# Designing a minibinder against a Neisseriaceae N-acetyltransferase domain-containing protein

The target is an N-acetyltransferase domain-containing protein from Neisseriaceae.

Target sequence: MSLLTLLRPATVQDCKDIFKVHLHSVQYTCILSYNEHALKVWEGLLNTESYLPTISDPDKALWVAEYKGNIQGFFQIDCQEAQLDALYVHPLFHNLGLGTALLHQAETIAHKSGLSFLKLYASLNSVPFYLLNRYESLGSAVLQLDPSIKIKCELMRKHL

Starting binder: MSRRRRRRRALLREQIRWLLSDGFSAEEVLDHLRRNARFFAERFGFDSEEEFLEFVERFLRRVQ

Modelled complex:
Amino acid sequence: MSLLTLLRPATVQDCKDIFKVHLHSVQYTCILSYNEHALKVWEGLLNTESYLPTISDPDKALWVAEYKGNIQGFFQIDCQEAQLDALYVHPLFHNLGLGTALLHQAETIAHKSGLSFLKLYASLNSVPFYLLNRYESLGSAVLQLDPSIKIKCELMRKHL
Amino acid sequence: MSRRRRRRRALLREQIRWLLSDGFSAEEVLDHLRRNARFFAERFGFDSEEEFLEFVERFLRRVQ
């Protein structure tokens, strides 16, 4: 991990910055792999208050990556479900090792909580990243974003 | 230029504007993107690093 990068648990003061990374990542993901309708629906599900329950939940974790002092990435895990719920890096800060650092931290937390595996639903553009990090594909899956829209994704898992 | 390429370039402009609004200078943005220009050129649908950097430089001049 470089001297320019700091990983830490999120605080309630981080929610606006997490939201910015999340929103820009969804925009990027939809332009690359989905469509404008999916983008509008997905954007509408995001809000700055949605991170508060995760920050306070002892069975979950939300961590941020600071790059040169600014939050440019985050992840959320649910240890009860053995699931990486979200991992995003601001699109213009990709390929700097932030995603890998966040993923390794999430795996460390999951392992320390007693999990033997970590699963996730990968957006289509992120599948190569998880394959490089030794996740295996369990096949195509569908995420229902709301009653009107589903997005195709890949169910993936790694034994810890 | 294709619709997909046009959309990716519009996204790039939006992402740069956001960095500028967060307090990054145009020089900082350019230096940051230059370090990984090949990666970003591929991801945003440019034919070369040179084309990508020329686009970024032109946009940064325009918004200042």

Every structure and binding outcome described here is a computational prediction, not a measurement.

## Design 1

The starting binder has no reliably modelled position on the target, so its Arg8, Leu12 and Phe40 have no known partners. What do R8K, L12F and F40Y do?

Result: Predicted binding is reduced, and the start remains the working design. Placement is still uncertain, so contacts cannot explain the loss.

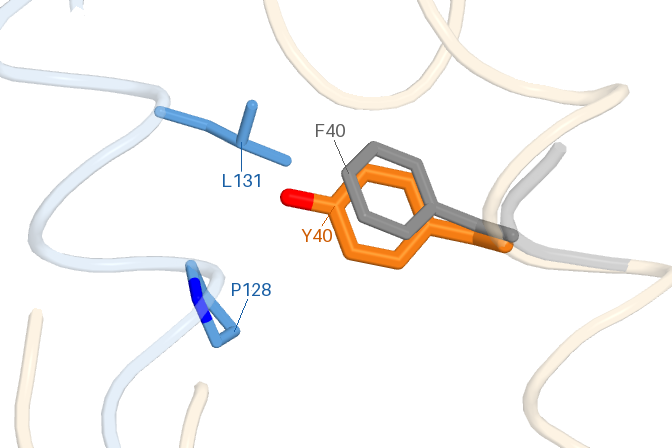
F40Y near target Pro128 and Leu131, with the old binder overlaid on the new pose (old side chain gray, new orange, target residues blue). These views use one predicted model apiece and draw its polar contacts as dashes; a bond that most other predictions lack is treated as absent in the text.

## Design 2

Binder Leu11 and Glu14, in helix 1, also lack assigned contacts. How do L11S and E14R fare?

Result: The pair reduces predicted binding and is dropped, with no dependable pose to interpret.

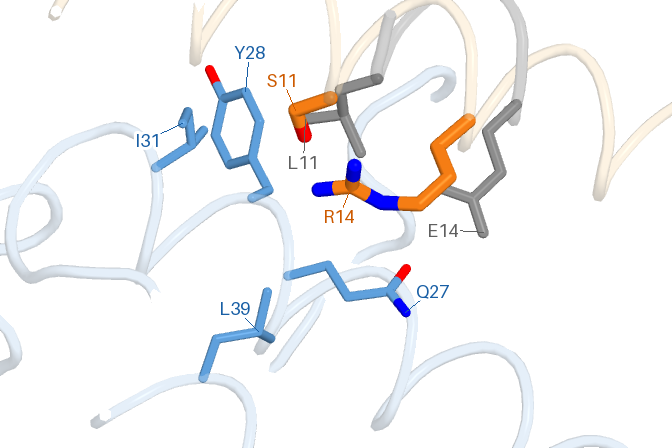
L11S and E14R with target Gln27, Tyr28, Ile31 and Leu39.

## Design 3

What if R7Y replaces binder Arg7, another helix 1 residue without known partners, with an aromatic ring?

Result: Again predicted binding is reduced and the pose unresolved. Arg7 stays.

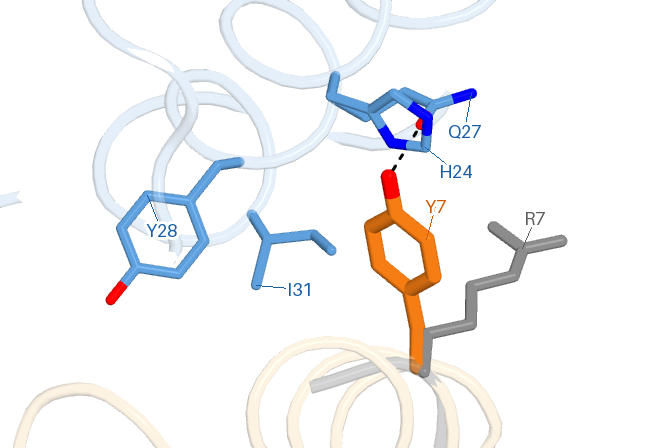
R7Y near target His24, Gln27, Tyr28 and Ile31, with the old binder overlaid on the new pose.

## Design 4

Neither binder Trp18 in helix 1 nor Asn36 in helix 2 has defined contacts. What follows from W18Y and N36L?

Result: Predicted binding is improved, and this becomes the working design. A credible pose emerges, with Tyr18 against target Lys20, His24 and His90, and Leu36 against target Leu96. Either the smaller ring or the new hydrophobic contact could be responsible.

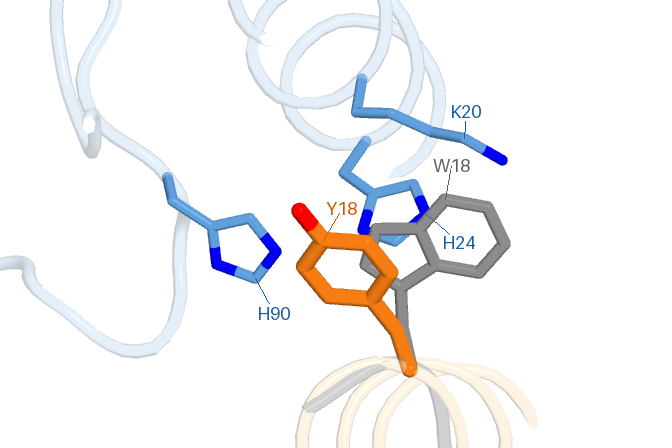
W18Y with target Lys20, His24 and His90.

## Design 5

Binder Gln15 hydrogen-bonds to the backbone of target His24 and lies against His24, His90, Pro91 and Leu92. The binder's loop residue Phe24 grazes target Asn70, Gln72 and Phe93, while its Phe40 meets target Leu92. What do Q15F, F24Y and F40Q bring?

Result: Predicted binding is greatly improved, and all three carry forward. Phe15 keeps the packing and adds target Tyr28, Tyr24 also brushes target Tyr67, and Gln40 hydrogen-bonds to the target backbone at Pro91 and Leu92. Phenylalanine plausibly suits this ring-lined patch, and glutamine the exposed backbone, but their contributions cannot be separated.

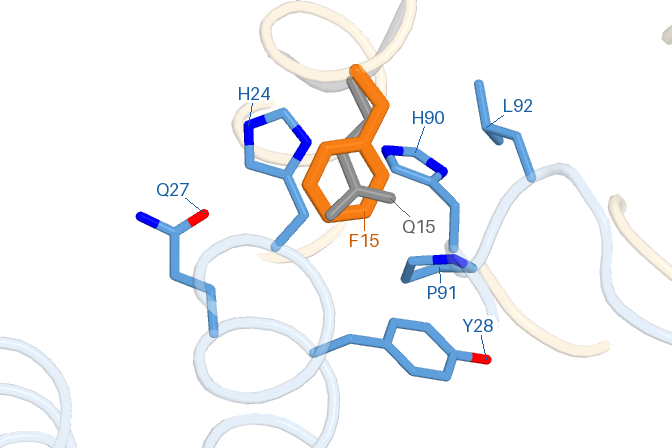
Q15F with target His24, Tyr28, His90, Pro91 and Leu92.

## Design 6

Binder Phe15 occupies that patch, Leu33 skims target Leu92, and binder Phe39 rests on target His94 and Asn95. What happens with F15H, L33V and F39L?

Result: Predicted binding is sharply reduced, and the mutations are discarded. The binder can no longer be placed reliably, perhaps because smaller or more polar side chains bury less hydrophobic surface.

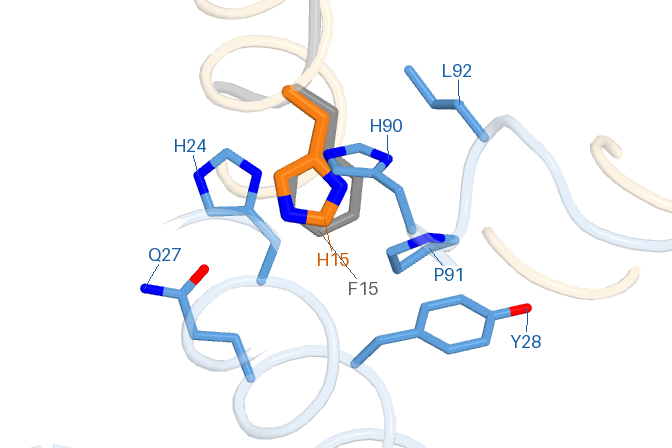
F15H with target His24, Tyr28, His90, Pro91 and Leu92.

## Design 7

Binder Arg35 sits near another positive charge, target Lys68, and binder Leu36 touches target Leu96. How do R35Q and L36N change things?

Result: They greatly reduce predicted binding and are set aside. Gln35 hydrogen-bonds to target Tyr67, and Asn36 to the target backbone at Leu92 and His94. However, binder Arg7 loses its salt bridge to target Glu36, and binder Leu11 leaves target Gln27, which may outweigh the new bonds.

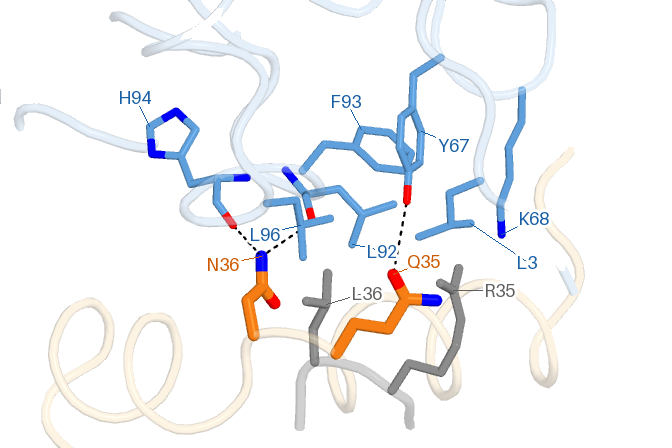
R35Q and L36N with target Tyr67, Lys68, Leu92, His94 and Leu96.

## Design 8

In helix 2, binder Glu28 has no consistent partner, while His32 hydrogen-bonds to the backbone of target Leu92 and contacts target Phe93. What about E28D with H32I?

Result: Predicted binding is much reduced, so the working design stands. The binder shifts, neither new residue holds a contact, and helix 2 loses packing against target His94 and Leu96. Either mutation could drive the movement.

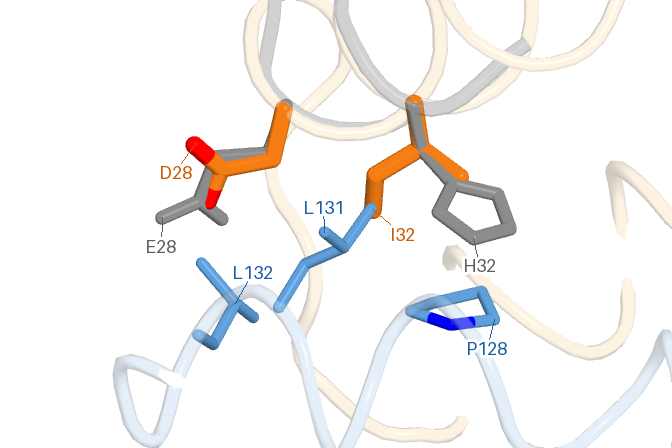
E28D and H32I near target Pro128, Leu131 and Leu132, with the old binder overlaid on the new pose.

## Design 9

Along binder helix 1, Arg3 pairs with target Glu36, Leu11 meets target Gln27 and Ile31, and Tyr18 covers target Lys20, His24 and His90. Where do R3A, L11V and Y18D lead?

Result: Predicted binding is reduced, and none is kept. In a shifted pose, Ala3 has no stable contact, Val11 meets target Tyr28 and Ile31, and Asp18 hydrogen-bonds to target Tyr28. The lost salt bridge and ring packing are plausible causes.

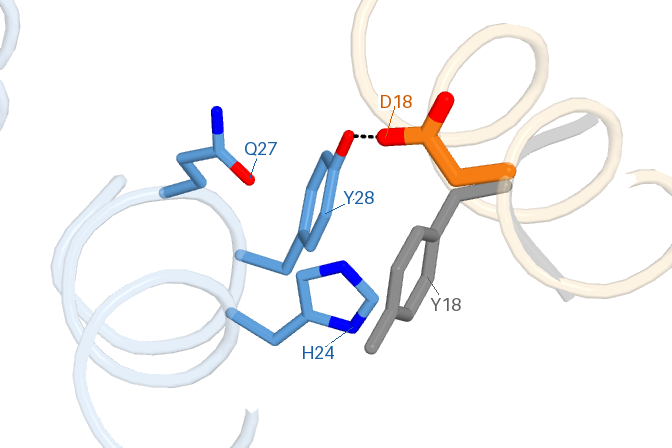
Y18D near target His24, Gln27 and Tyr28, with the old binder overlaid on the new pose.

## Design 10

Binder Leu11 touches target Gln27 and Ile31, binder Phe15 fills the ring-lined patch, and Arg35 neighbors target Lys68. What do L11R, F15L and R35E do?

Result: A large reduction in predicted binding rules this design out. Arg11 loses target Ile31, Leu15 misses target Tyr28 and His90, and Glu35 forms no lasting salt bridge. Thinner packing along helix 1 probably contributes.

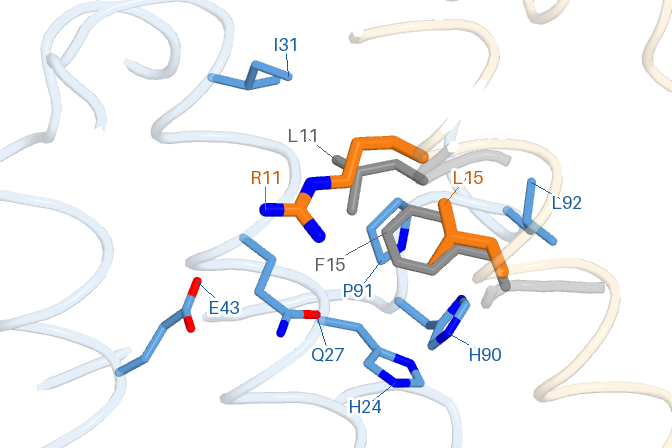
L11R and F15L with target His24, Gln27, Ile31, His90 and Leu92.

## Design 11

Binder Asp22 lies near target Asp17, both negative, and binder His32 engages the target's Leu92 backbone and Phe93. How does D22Q fare alongside H32I?

Result: The pair improves predicted binding and joins the working design. Gln22 contacts target Asn70 and hydrogen-bonds to target Gln72, while Ile32 nestles against target Tyr67 and Phe93. H32I also appears in design 8, so its value may depend on context, with relief of charge repulsion perhaps helping here.

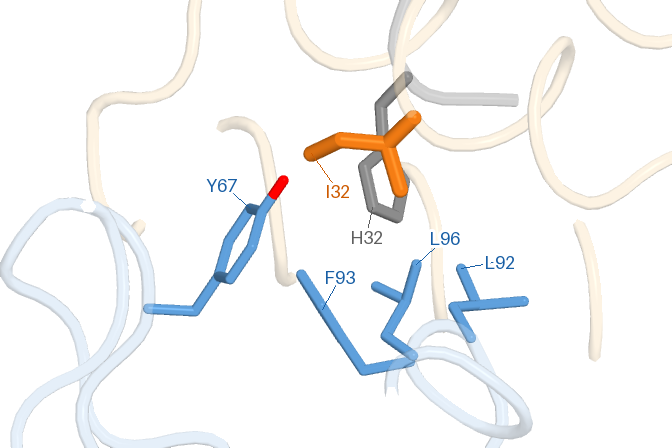
H32I with target Tyr67, Leu92, Phe93 and Leu96.

## Design 12

Binder Arg7 forms a salt bridge with target Glu36, and binder Gln40 hydrogen-bonds to the backbone of target Pro91. What comes of R7K and Q40W?

Result: Predicted binding is strongly reduced, and both are dropped. Lys7 keeps the bridge and Trp40 contacts target Tyr28, Pro91 and Leu92, but the binder moves and its Tyr24 loses hydrogen bonds. The bulky tryptophan may lever the loop away.

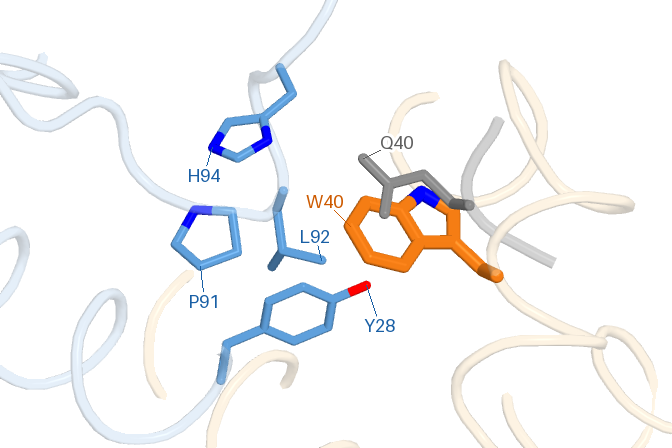
Q40W with target Tyr28, Pro91, Leu92 and His94.

## Design 13

Binder Leu12 just reaches target Leu92, and binder Phe39 leans on target Asn95. What is the effect of L12E and F39Y?

Result: Predicted binding is greatly reduced, no trustworthy pose remains, and neither is retained. A charge beside hydrophobic target Leu92 may be costly, though the added hydroxyl could also matter.

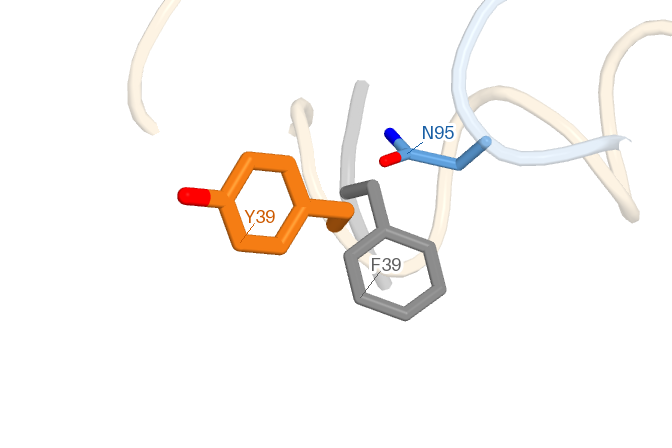
F39Y with target Asn95, overlaid on the earlier design's pose.

## Design 14

Binder Leu19 sits against target Leu92 and Phe93, while binder Glu28 lightly contacts target Lys68. What happens with L19S and E28R?

Result: With predicted binding much reduced and the pose uncertain, both are rejected. Serine probably gives up hydrophobic packing, and arginine may repel the target's lysine.

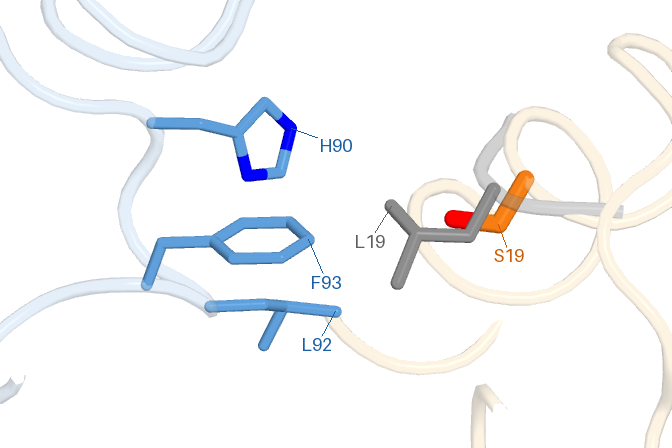
L19S with target His90, Leu92 and Phe93, overlaid on the earlier design's pose.

## Design 15

Binder Arg7 pairs with target Glu36, and binder Gln22 reaches target Asn70 and Gln72. How do R7Y and Q22N perform?

Result: They sharply reduce predicted binding and are not kept. Tyr7 trades the salt bridge for contact with target Ile31 and Leu39. The shorter Asn22 still touches target Asn70, but both it and binder Tyr24 lose hydrogen bonds to target Gln72. Losses at either site could explain the outcome.

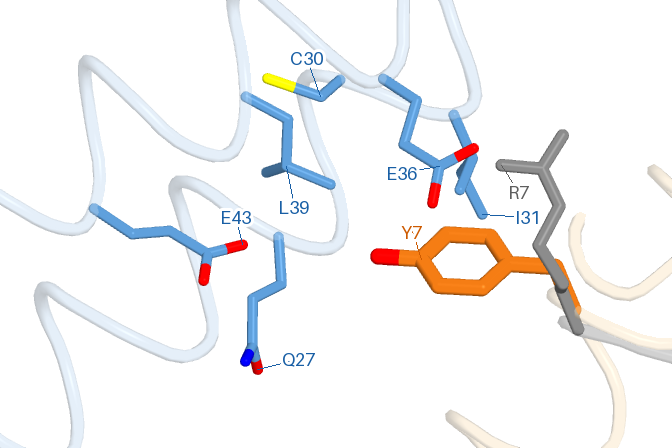
R7Y with target Ile31, Glu36 and Leu39.

## Design 16

Binder Phe15 and Tyr18, a helical turn apart, share target His24 and His90 among their partners. What do F15N and Y18F do?

Result: Predicted binding is heavily reduced, with no reliable placement, and the working design stays. Losing the ring at position 15 is the likelier cause, though it is not tested alone.

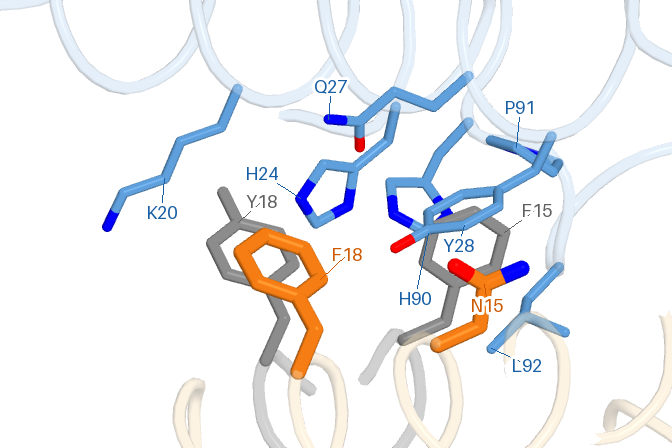
F15N and Y18F with target Lys20, His24, Tyr28 and His90.

## Design 17

Binder Leu36 now lies against target Phe93, Asn95 and Leu96. What does L36N do by itself?

Result: Predicted binding is improved, and the mutation is adopted, restoring the starting residue. Asn36 hydrogen-bonds to the target backbone at Leu92 and His94 while still touching target Leu96, and binder Glu28 gains a salt bridge to target Lys68. An amide apparently suits this exposed backbone. The same hydrogen bonds form in design 7, suggesting that the loss there comes from R35Q or the different surrounding sequence.

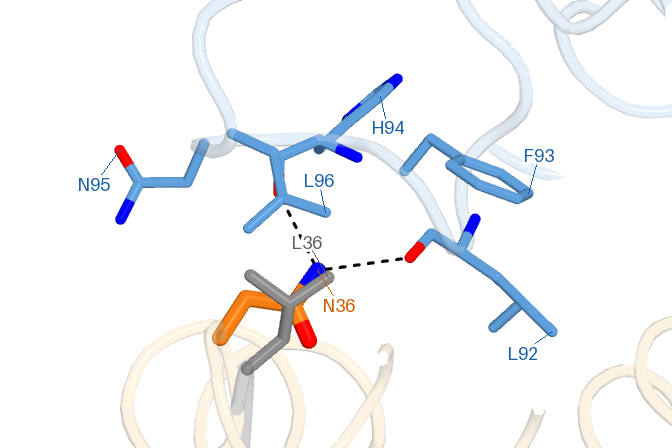
L36N with target Leu92, Phe93, His94, Asn95 and Leu96.

## Design 18

Binder Glu14 makes only glancing contact with target His24 and Gln27. What happens when E14Q removes its charge?

Result: Predicted binding is essentially unchanged, so Glu14 stays. Gln14 has no persistent partner, suggesting that this charge matters little.

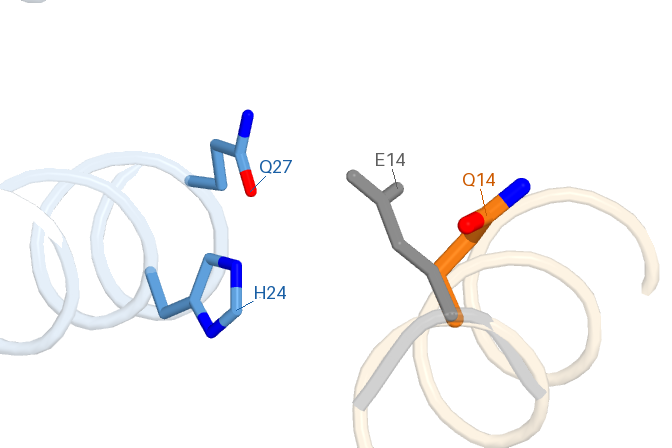
E14Q with target His24 and Gln27.

## What this target wants from a binder

The best overall is design 17, which carries Q15F, W18Y, D22Q, F24Y, H32I and F40Q. Its interface is confidently modelled, and its predicted binding is greatly improved over the start.

Final binder: MSRRRRRRRALLREFIRYLLSQGYSAEEVLDILRRNARFQAERFGFDSEEEFLEFVERFLRRVQ

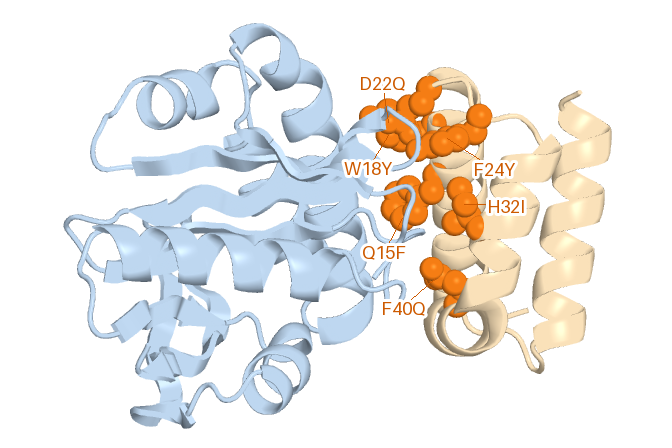
The final complex, with the target pale blue, the binder pale orange and side chains that differ from the start as orange spheres.

The predictions favor a hydrophobic and aromatic face on binder helix 1: Phe15 among target His24, Tyr28, His90, Pro91 and Leu92, flanked by Leu11, Tyr18 and Leu19. On binder helix 2, Ile32 and Phe39 extend the packing.

Around this core, they favor binder side chains that form hydrogen bonds: Gln22 and Tyr24 toward target Asn70 and Gln72, and the amides Asn36 and Gln40 toward the target backbone at Pro91, Leu92 and His94. Binder Arg7 and Glu28 supply opposite charges for target Glu36 and Lys68.

They disfavor designs with smaller or polar residues at binder positions 15 and 19, acids at 12, 18 or 22, or tryptophan at 40. Most of these preferences are inferred from combined mutations; only asparagine at 36 shows a predicted gain in isolation.